User: What does the starting design look like, and how does it sit on its target?

Reply: It is a nanobody against the ATP synthase epsilon chain from the PVC group of bacteria. All structures and outcomes here are computed, not measured.

Target: MSFQCTIVTPEQQLLDQTVTQAILPAHDGQIGILTSRAPLLVKLGLGKLQIDLAGGKRQTYLVDGGIAQMKDNKLTVLTSAAWAPQDIDAAAARAEYDEALNAKPSDQRGVQDRQRKLNRAKMKQEMAGAK

Starting nanobody: QVQLVESGGGLVQAGGSLRLACIASGRTDSVNMMAWFRQAPGKEREFVAAIVVLDGLTYYGESVKGRFTISRDNAKNTVYLQMNRLKPEDTAVYFCAAAKDISAEFRSASFYDFWGQGTQVTVSS

The predicted pose of the binder on its target:
Amino acid sequence: MSFQCTIVTPEQQLLDQTVTQAILPAHDGQIGILTSRAPLLVKLGLGKLQIDLAGGKRQTYLVDGGIAQMKDNKLTVLTSAAWAPQDIDAAAARAEYDEALNAKPSDQRGVQDRQRKLNRAKMKQEMAGAK
Amino acid sequence: QVQLVESGGGLVQAGGSLRLACIASGRTDSVNMMAWFRQAPGKEREFVAAIVVLDGLTYYGESVKGRFTISRDNAKNTVYLQMNRLKPEDTAVYFCAAAKDISAEFRSASFYDFWGQGTQVTVSS
């Protein structure tokens, strides 16, 4: 009841392990992945990617965009950015939040970008605090 | 089947720029990754850049990061490689490649299902 899960950013491979479940932050909502799931290819948004390891431990990553494919009992996640909780500097995340809060966007795209930055920084702070 | 045809190669002085194009035809709706590789005489093919078709994520080899840009024209099934600040070390045959799947092994030539014929780029000092 397991499958291989690999997570890759432009800089490195963050994960390559056997897991029993993954919950992905699809662009339009969360999606659960189990070994018997039909093949899929989906765009990722900003959010938490949760995996359950074969030993029962749970790991969570923050991912910011990308794509995931489940095929041949293998989940592949390619993302532009991902963070494990232990790699998040809480003070830096707080500074990111404050900087975004003080921005003054002049158009709708800028408003959406500001909101995304606020959300990302808040999630980083939460993950760094939770350990 | 997918056919890939490269163009835009040629001779250029060091410091110059070239733009390569790769036009895909055939069953292109099955392609999810496209990439550029290059091969100098006597060397193995080297990963240059990749793009995820659906999402637009891009990846670069370390030796070209910051100088080369991969992009895709959604309407024309065409992938480009903009090569700036070219060096003699960039001299190679450049190949376009495409794959039906995505993979963590996207830097490996063996992952890709379809290949073009290659276009020569020569950078003179």

Numbering is sequential along each chain, without an antibody scheme. The nanobody covers several target strands and nearby loops. From CDR2, Val52, Leu54, Leu57 and Tyr59 spread across the target's Leu41, Ile67, Leu78 and Pro10. From CDR3, Ile102 nestles among the target's Ile67, Thr76 and Leu78, Phe106 meets Val8 and Leu78, and Asp101 forms a salt bridge with Lys71.

User: What does L54I do in the first round?

Reply: It ranks about the same, so the start remains the running best. Ile54 keeps the target's Ile67 but loses Leu41, while the binder's Asp55 gains a hydrogen bond to the Gly66 backbone. These small changes may offset each other.

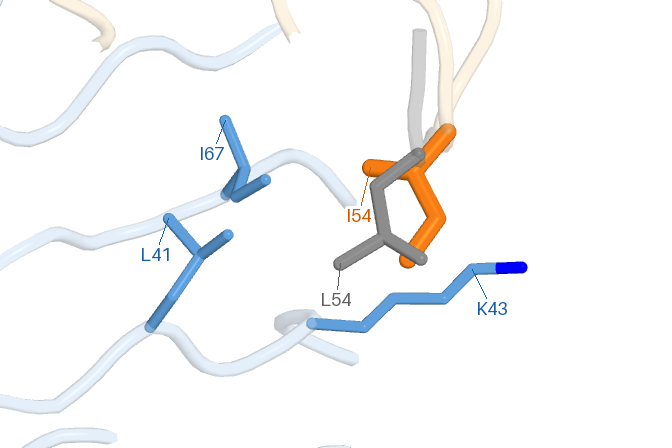
L54I beside the target's Leu41, Lys43 and Ile67, with the old side chain gray, the new one orange and target residues blue. The close-ups each come from a single predicted structure, whose polar contacts are dashed; the text follows the consensus of the predictions, so the two can differ.

User: And Y59S/I102N/A104L?

Reply: This is expected to be a far weaker binder, with no reliable placement on the target. Tyr59 had covered the target's Thr9 and Pro10, and Ala104 touched Thr6. Polar asparagine seems ill suited to Ile102's largely hydrophobic site, but any of the three could be responsible.

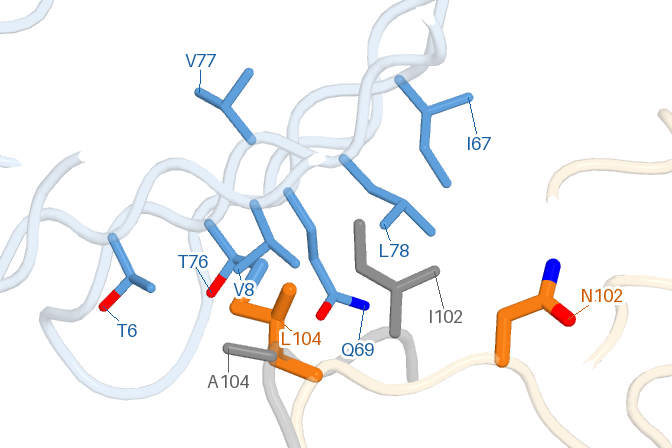
A104L and I102N near the target's Thr6, Ile67, Gln69 and Leu78.

User: What about V52L/I102T/F106W?

Reply: It ranks far worse, and its position is uncertain. Larger side chains might crowd the target's Ile67 and Val8, while Thr102 offers less nonpolar surface. Their effects cannot be separated.

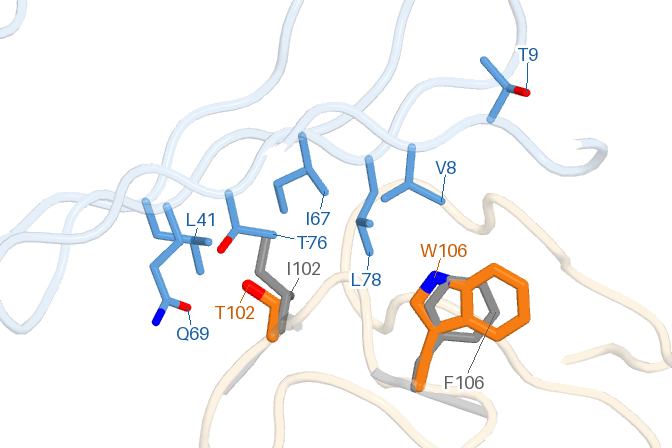
I102T and F106W overlaid on the earlier pose, near the target's Val8, Ile67 and Leu78.

User: How does V52T fare?

Reply: It ranks better and becomes the running best. Threonine is shaped much like valine and still touches the target's Ile67. The binder's Asp55 gains a hydrogen bond to the Gly66 backbone, but that also appeared with L54I, so it hardly explains the gain.

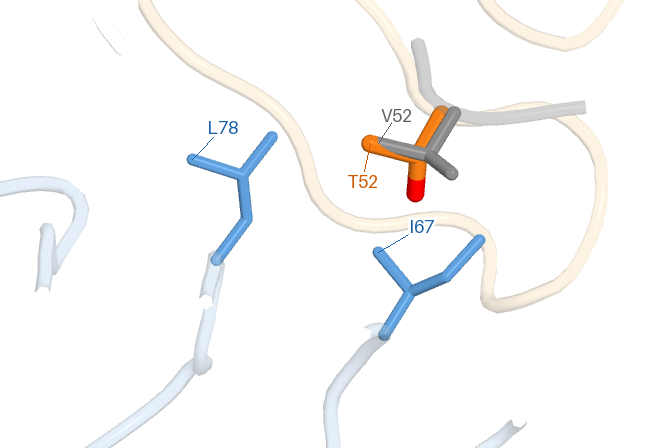
V52T beside the target's Ile67 and Leu78.

User: With Thr52 in place, what comes of Y59L/S103H/F106I?

Reply: A far weaker binder is expected, and no dependable pose emerges. Aromatic rings that met the target's Pro10 and Leu78 are removed, and histidine adds bulk where Ser103 only grazed Thr76 and Leu78. Either change in shape could matter.

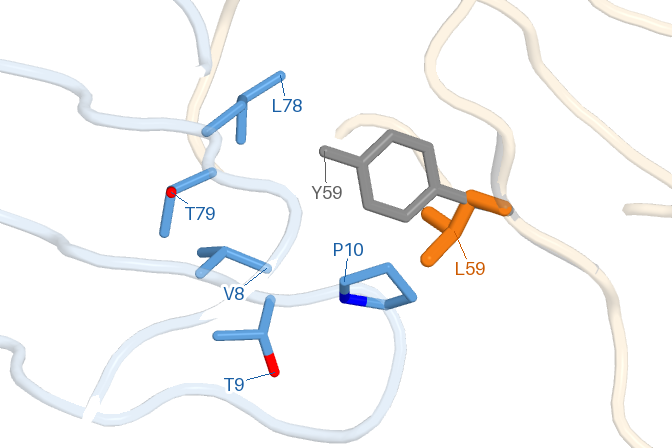
Y59L superimposed on the earlier pose, near the target's Thr9, Pro10 and Leu78.

User: And T52V/Y59F/D113E?

Reply: This ranks far better and takes over as the running best. Tyr59 was touching only the target's Pro10, whereas Phe59 also reaches Thr9 and Leu78. Dropping the hydroxyl may let the ring settle against this nonpolar patch, though no round tests that alone. The restored Val52 stays on Ile67, and position 113 in CDR3 makes no lasting contact before or after. The gain comes despite Asp55 losing a salt bridge to the target's Lys43.

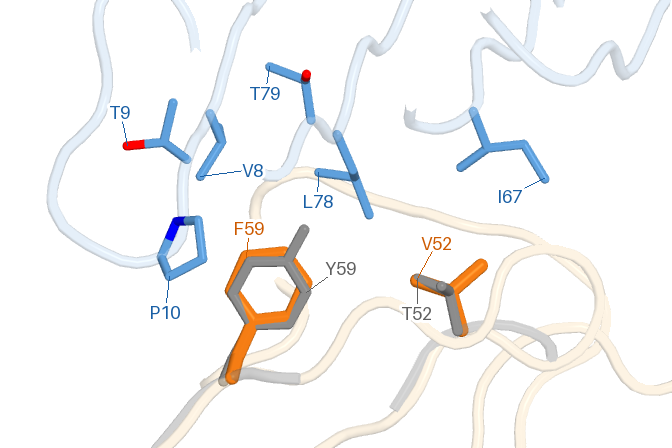
Y59F and T52V near the target's Thr9, Pro10, Ile67 and Leu78.

User: What happens with D55A/F59Y/I102L?

Reply: It ranks worse, so the running best stands. Tyr59 loses the target's Leu78. Leu102 keeps the backbone hydrogen bond to Gln69 and reaches Leu41, but gives up Ala68 and Thr76. Position 55 shifts from Gly66 to Ile67. The lost contacts plausibly outweigh the new ones.

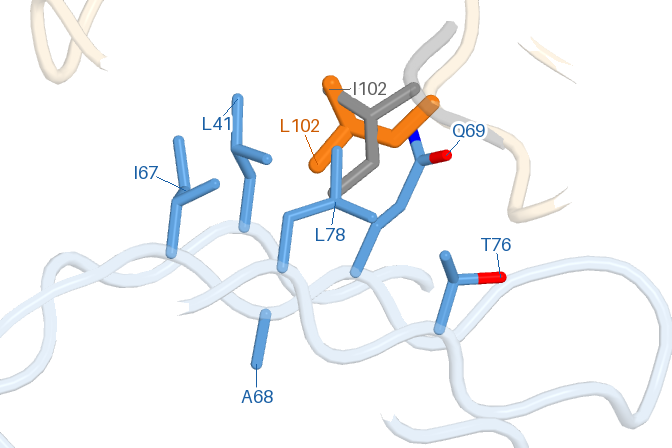
I102L among the target's Leu41, Ile67, Ala68, Gln69, Thr76 and Leu78.

User: How about L57R?

Reply: That substitution alone ranks far worse, leaving the binding mode unresolved. Leu57 lay against the target's Pro10, Leu78, Thr79 and Ser80, a snug spot that probably cannot accommodate a long, charged side chain.

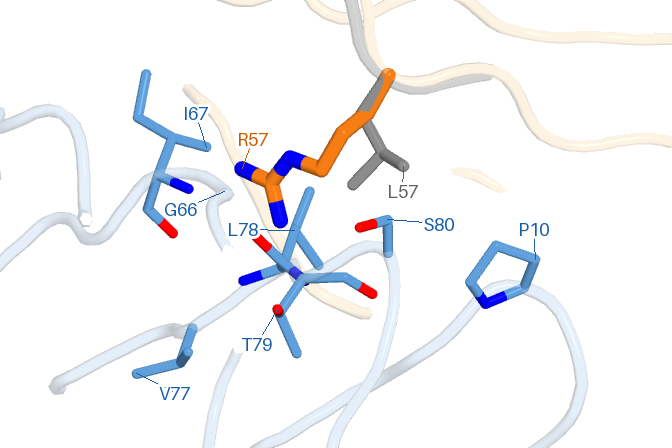
L57R overlaid on the earlier pose, near the target's Pro10, Leu78, Thr79 and Ser80.

User: And V52R/I102T/S103M?

Reply: It is expected to be a far weaker binder, without a trustworthy pose. Arginine brings charge to a position facing the target's Ile67, and methionine enlarges position 103. Threonine again replaces Ile102, which is suggestive, but it never appears alone.

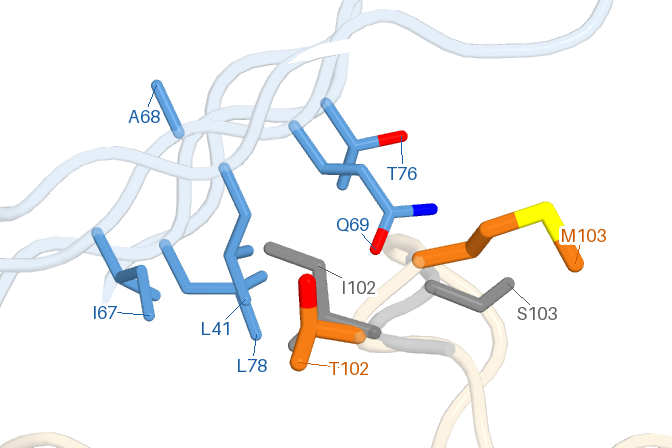
I102T and S103M placed on the earlier pose, near the target's Ile67, Gln69, Thr76 and Leu78.

User: What does L57D do?

Reply: It ranks far worse. Asp57 hydrogen bonds to the target's Ser80, including its backbone, but abandons Pro10, Leu78 and Thr79. The binder's Phe59 also loses Leu78. Since both charges fare badly here, nonpolar coverage appears to matter more than added hydrogen bonds.

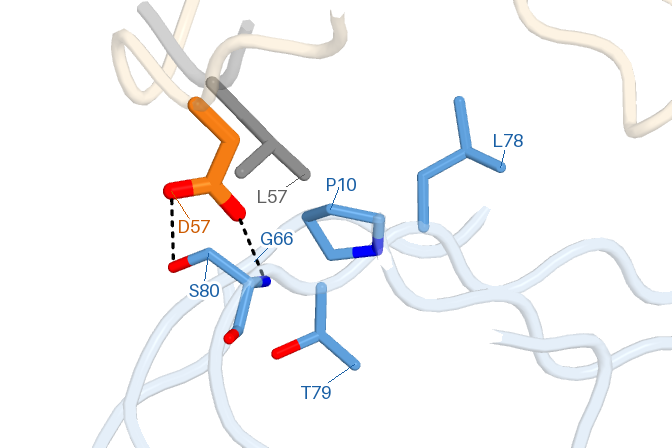
L57D near the target's Pro10, Leu78, Thr79 and Ser80.

User: What about F106P?

Reply: The prediction is for a weaker binder. Phe106 touched the target's Val8 and Leu78, while proline holds no persistent contact. The binder's Phe59 loses Thr9, and Arg107 regains its hydrogen bond to the Pro10 backbone. Proline probably lacks the reach and may also distort CDR3.

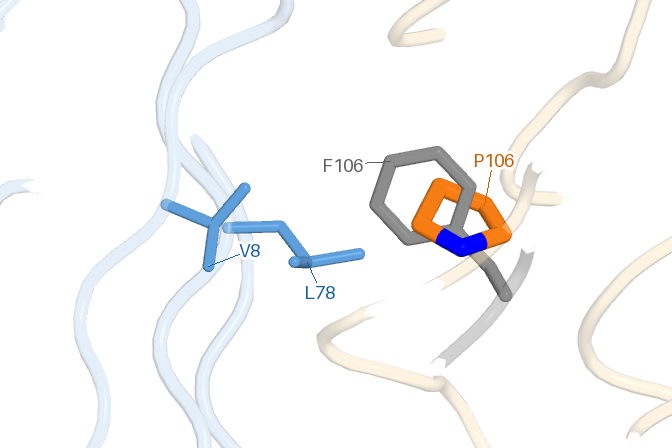
F106P beside the target's Val8 and Leu78.

User: And V52I/D55S/F59Y?

Reply: This ranks far worse. Ile52 adds the target's Leu78 to its Ile67 contact, and Ser55 stays on Gly66, but Tyr59 retains only Pro10. Both returns to tyrosine lose Leu78 and ground in the ranking, which supports phenylalanine, although other substitutions accompany each.

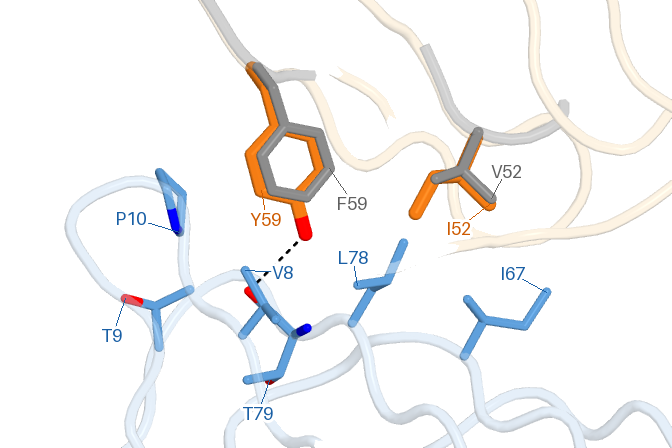
F59Y and V52I near the target's Thr9, Pro10, Ile67 and Leu78.

User: How does N32L/A104Y/F106D turn out?

Reply: A far weaker binder is expected, with no convincing placement. Asn32 in CDR1 only brushed the target's Leu41. Likelier problems are bulky tyrosine where alanine met Thr6, or a charge facing Val8 and Leu78.

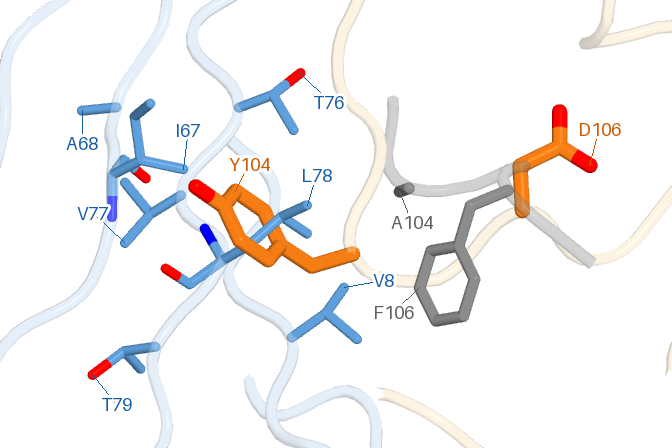
A104Y and F106D superimposed on the earlier pose, near the target's Val8, Thr76 and Leu78.

User: What about L54E/D55V/F106L?

Reply: It ranks better and is the new running best. Position 54 trades the target's Ile67 for a salt bridge with Lys43. Val55 keeps Gly66 and also leans on Lys43. Leu106 loses Val8 but holds Leu78, and the binder's Arg107 hydrogen bonds to the Pro10 backbone. Moving the negative charge from 55 to 54 may explain the gain, though the three substitutions share the credit.

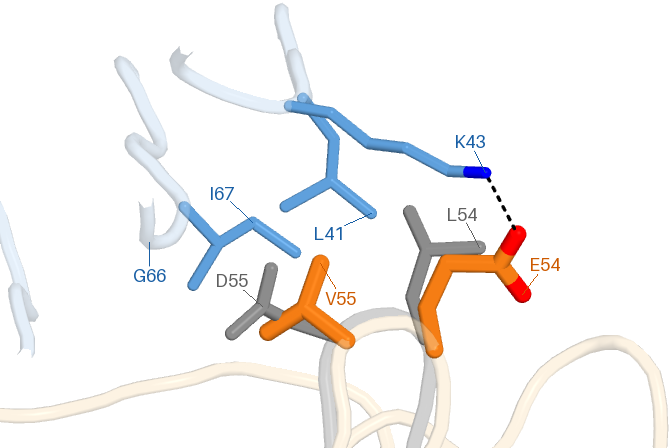
D55V and L54E near the target's Lys43, Gly66 and Ile67.

User: From there, what does E54D/A104P/R107L do?

Reply: It ranks worse and is not carried forward. The shorter Asp54 scarcely reaches the target's Lys43, losing the salt bridge, and Leu107 loses the hydrogen bond to Pro10. Pro104 adds Thr76 and Val55 adds Ile67, apparently too little to compensate.

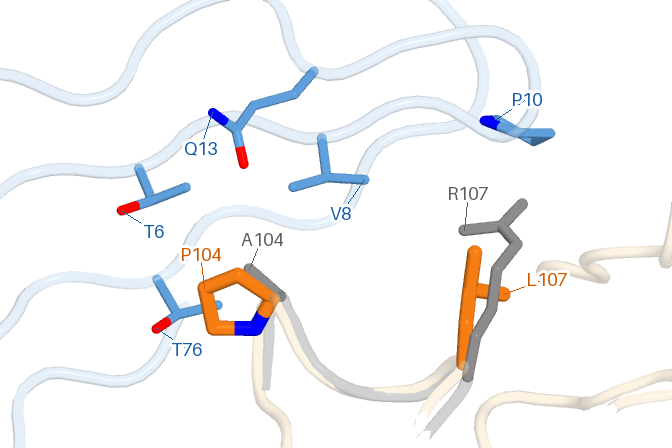
A104P and R107L near the target's Thr6, Pro10 and Thr76.

User: Which design is best overall?

Reply: The one from round 14, which carries L54E/D55V/Y59F/F106L/D113E relative to the start. It is expected to be a far stronger binder than the start, and its interface is modelled with confidence.

Final nanobody: QVQLVESGGGLVQAGGSLRLACIASGRTDSVNMMAWFRQAPGKEREFVAAIVVEVGLTFYGESVKGRFTISRDNAKNTVYLQMNRLKPEDTAVYFCAAAKDISAELRSASFYEFWGQGTQVTVSS

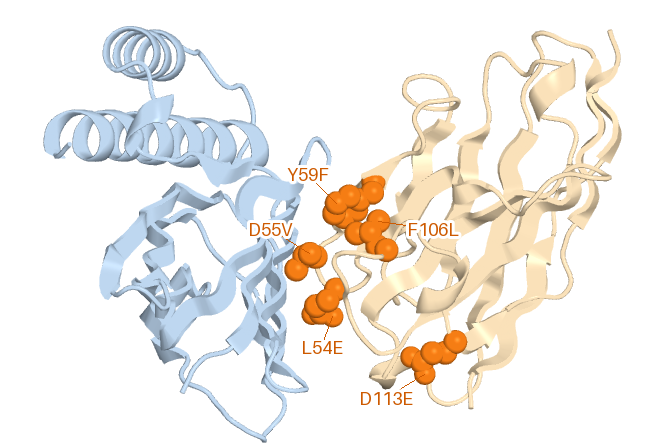
The final complex, with the target pale blue, the binder pale orange and side chains that differ from the start as orange spheres.

User: So what does this target want from a binder?

Reply: The predictions favor a hydrophobic center over the target's Ile67, Leu78 and Pro10. On the binder, that means leucine at 57, the clearest single-substitution lesson, along with phenylalanine at 59, isoleucine at 102 and leucine or phenylalanine at 106. Position 52 suits compact valine or threonine, and 103 and 104 seem best left small.

Around the rim, they favor complementary charges: the binder's Glu54, Asp101 and framework Lys65 pair with the target's Lys43, Lys71 and Glu11, respectively. Arg107 adds a hydrogen bond to the Pro10 backbone. The binder's Lys76 sits near the target's Lys43, a possible repulsion that remains untested.

They argue against charge at 57 and proline at 106. Less firmly, because these come only in combinations, they disfavor polar residues at 102, tyrosine at 59 and shortening Glu54.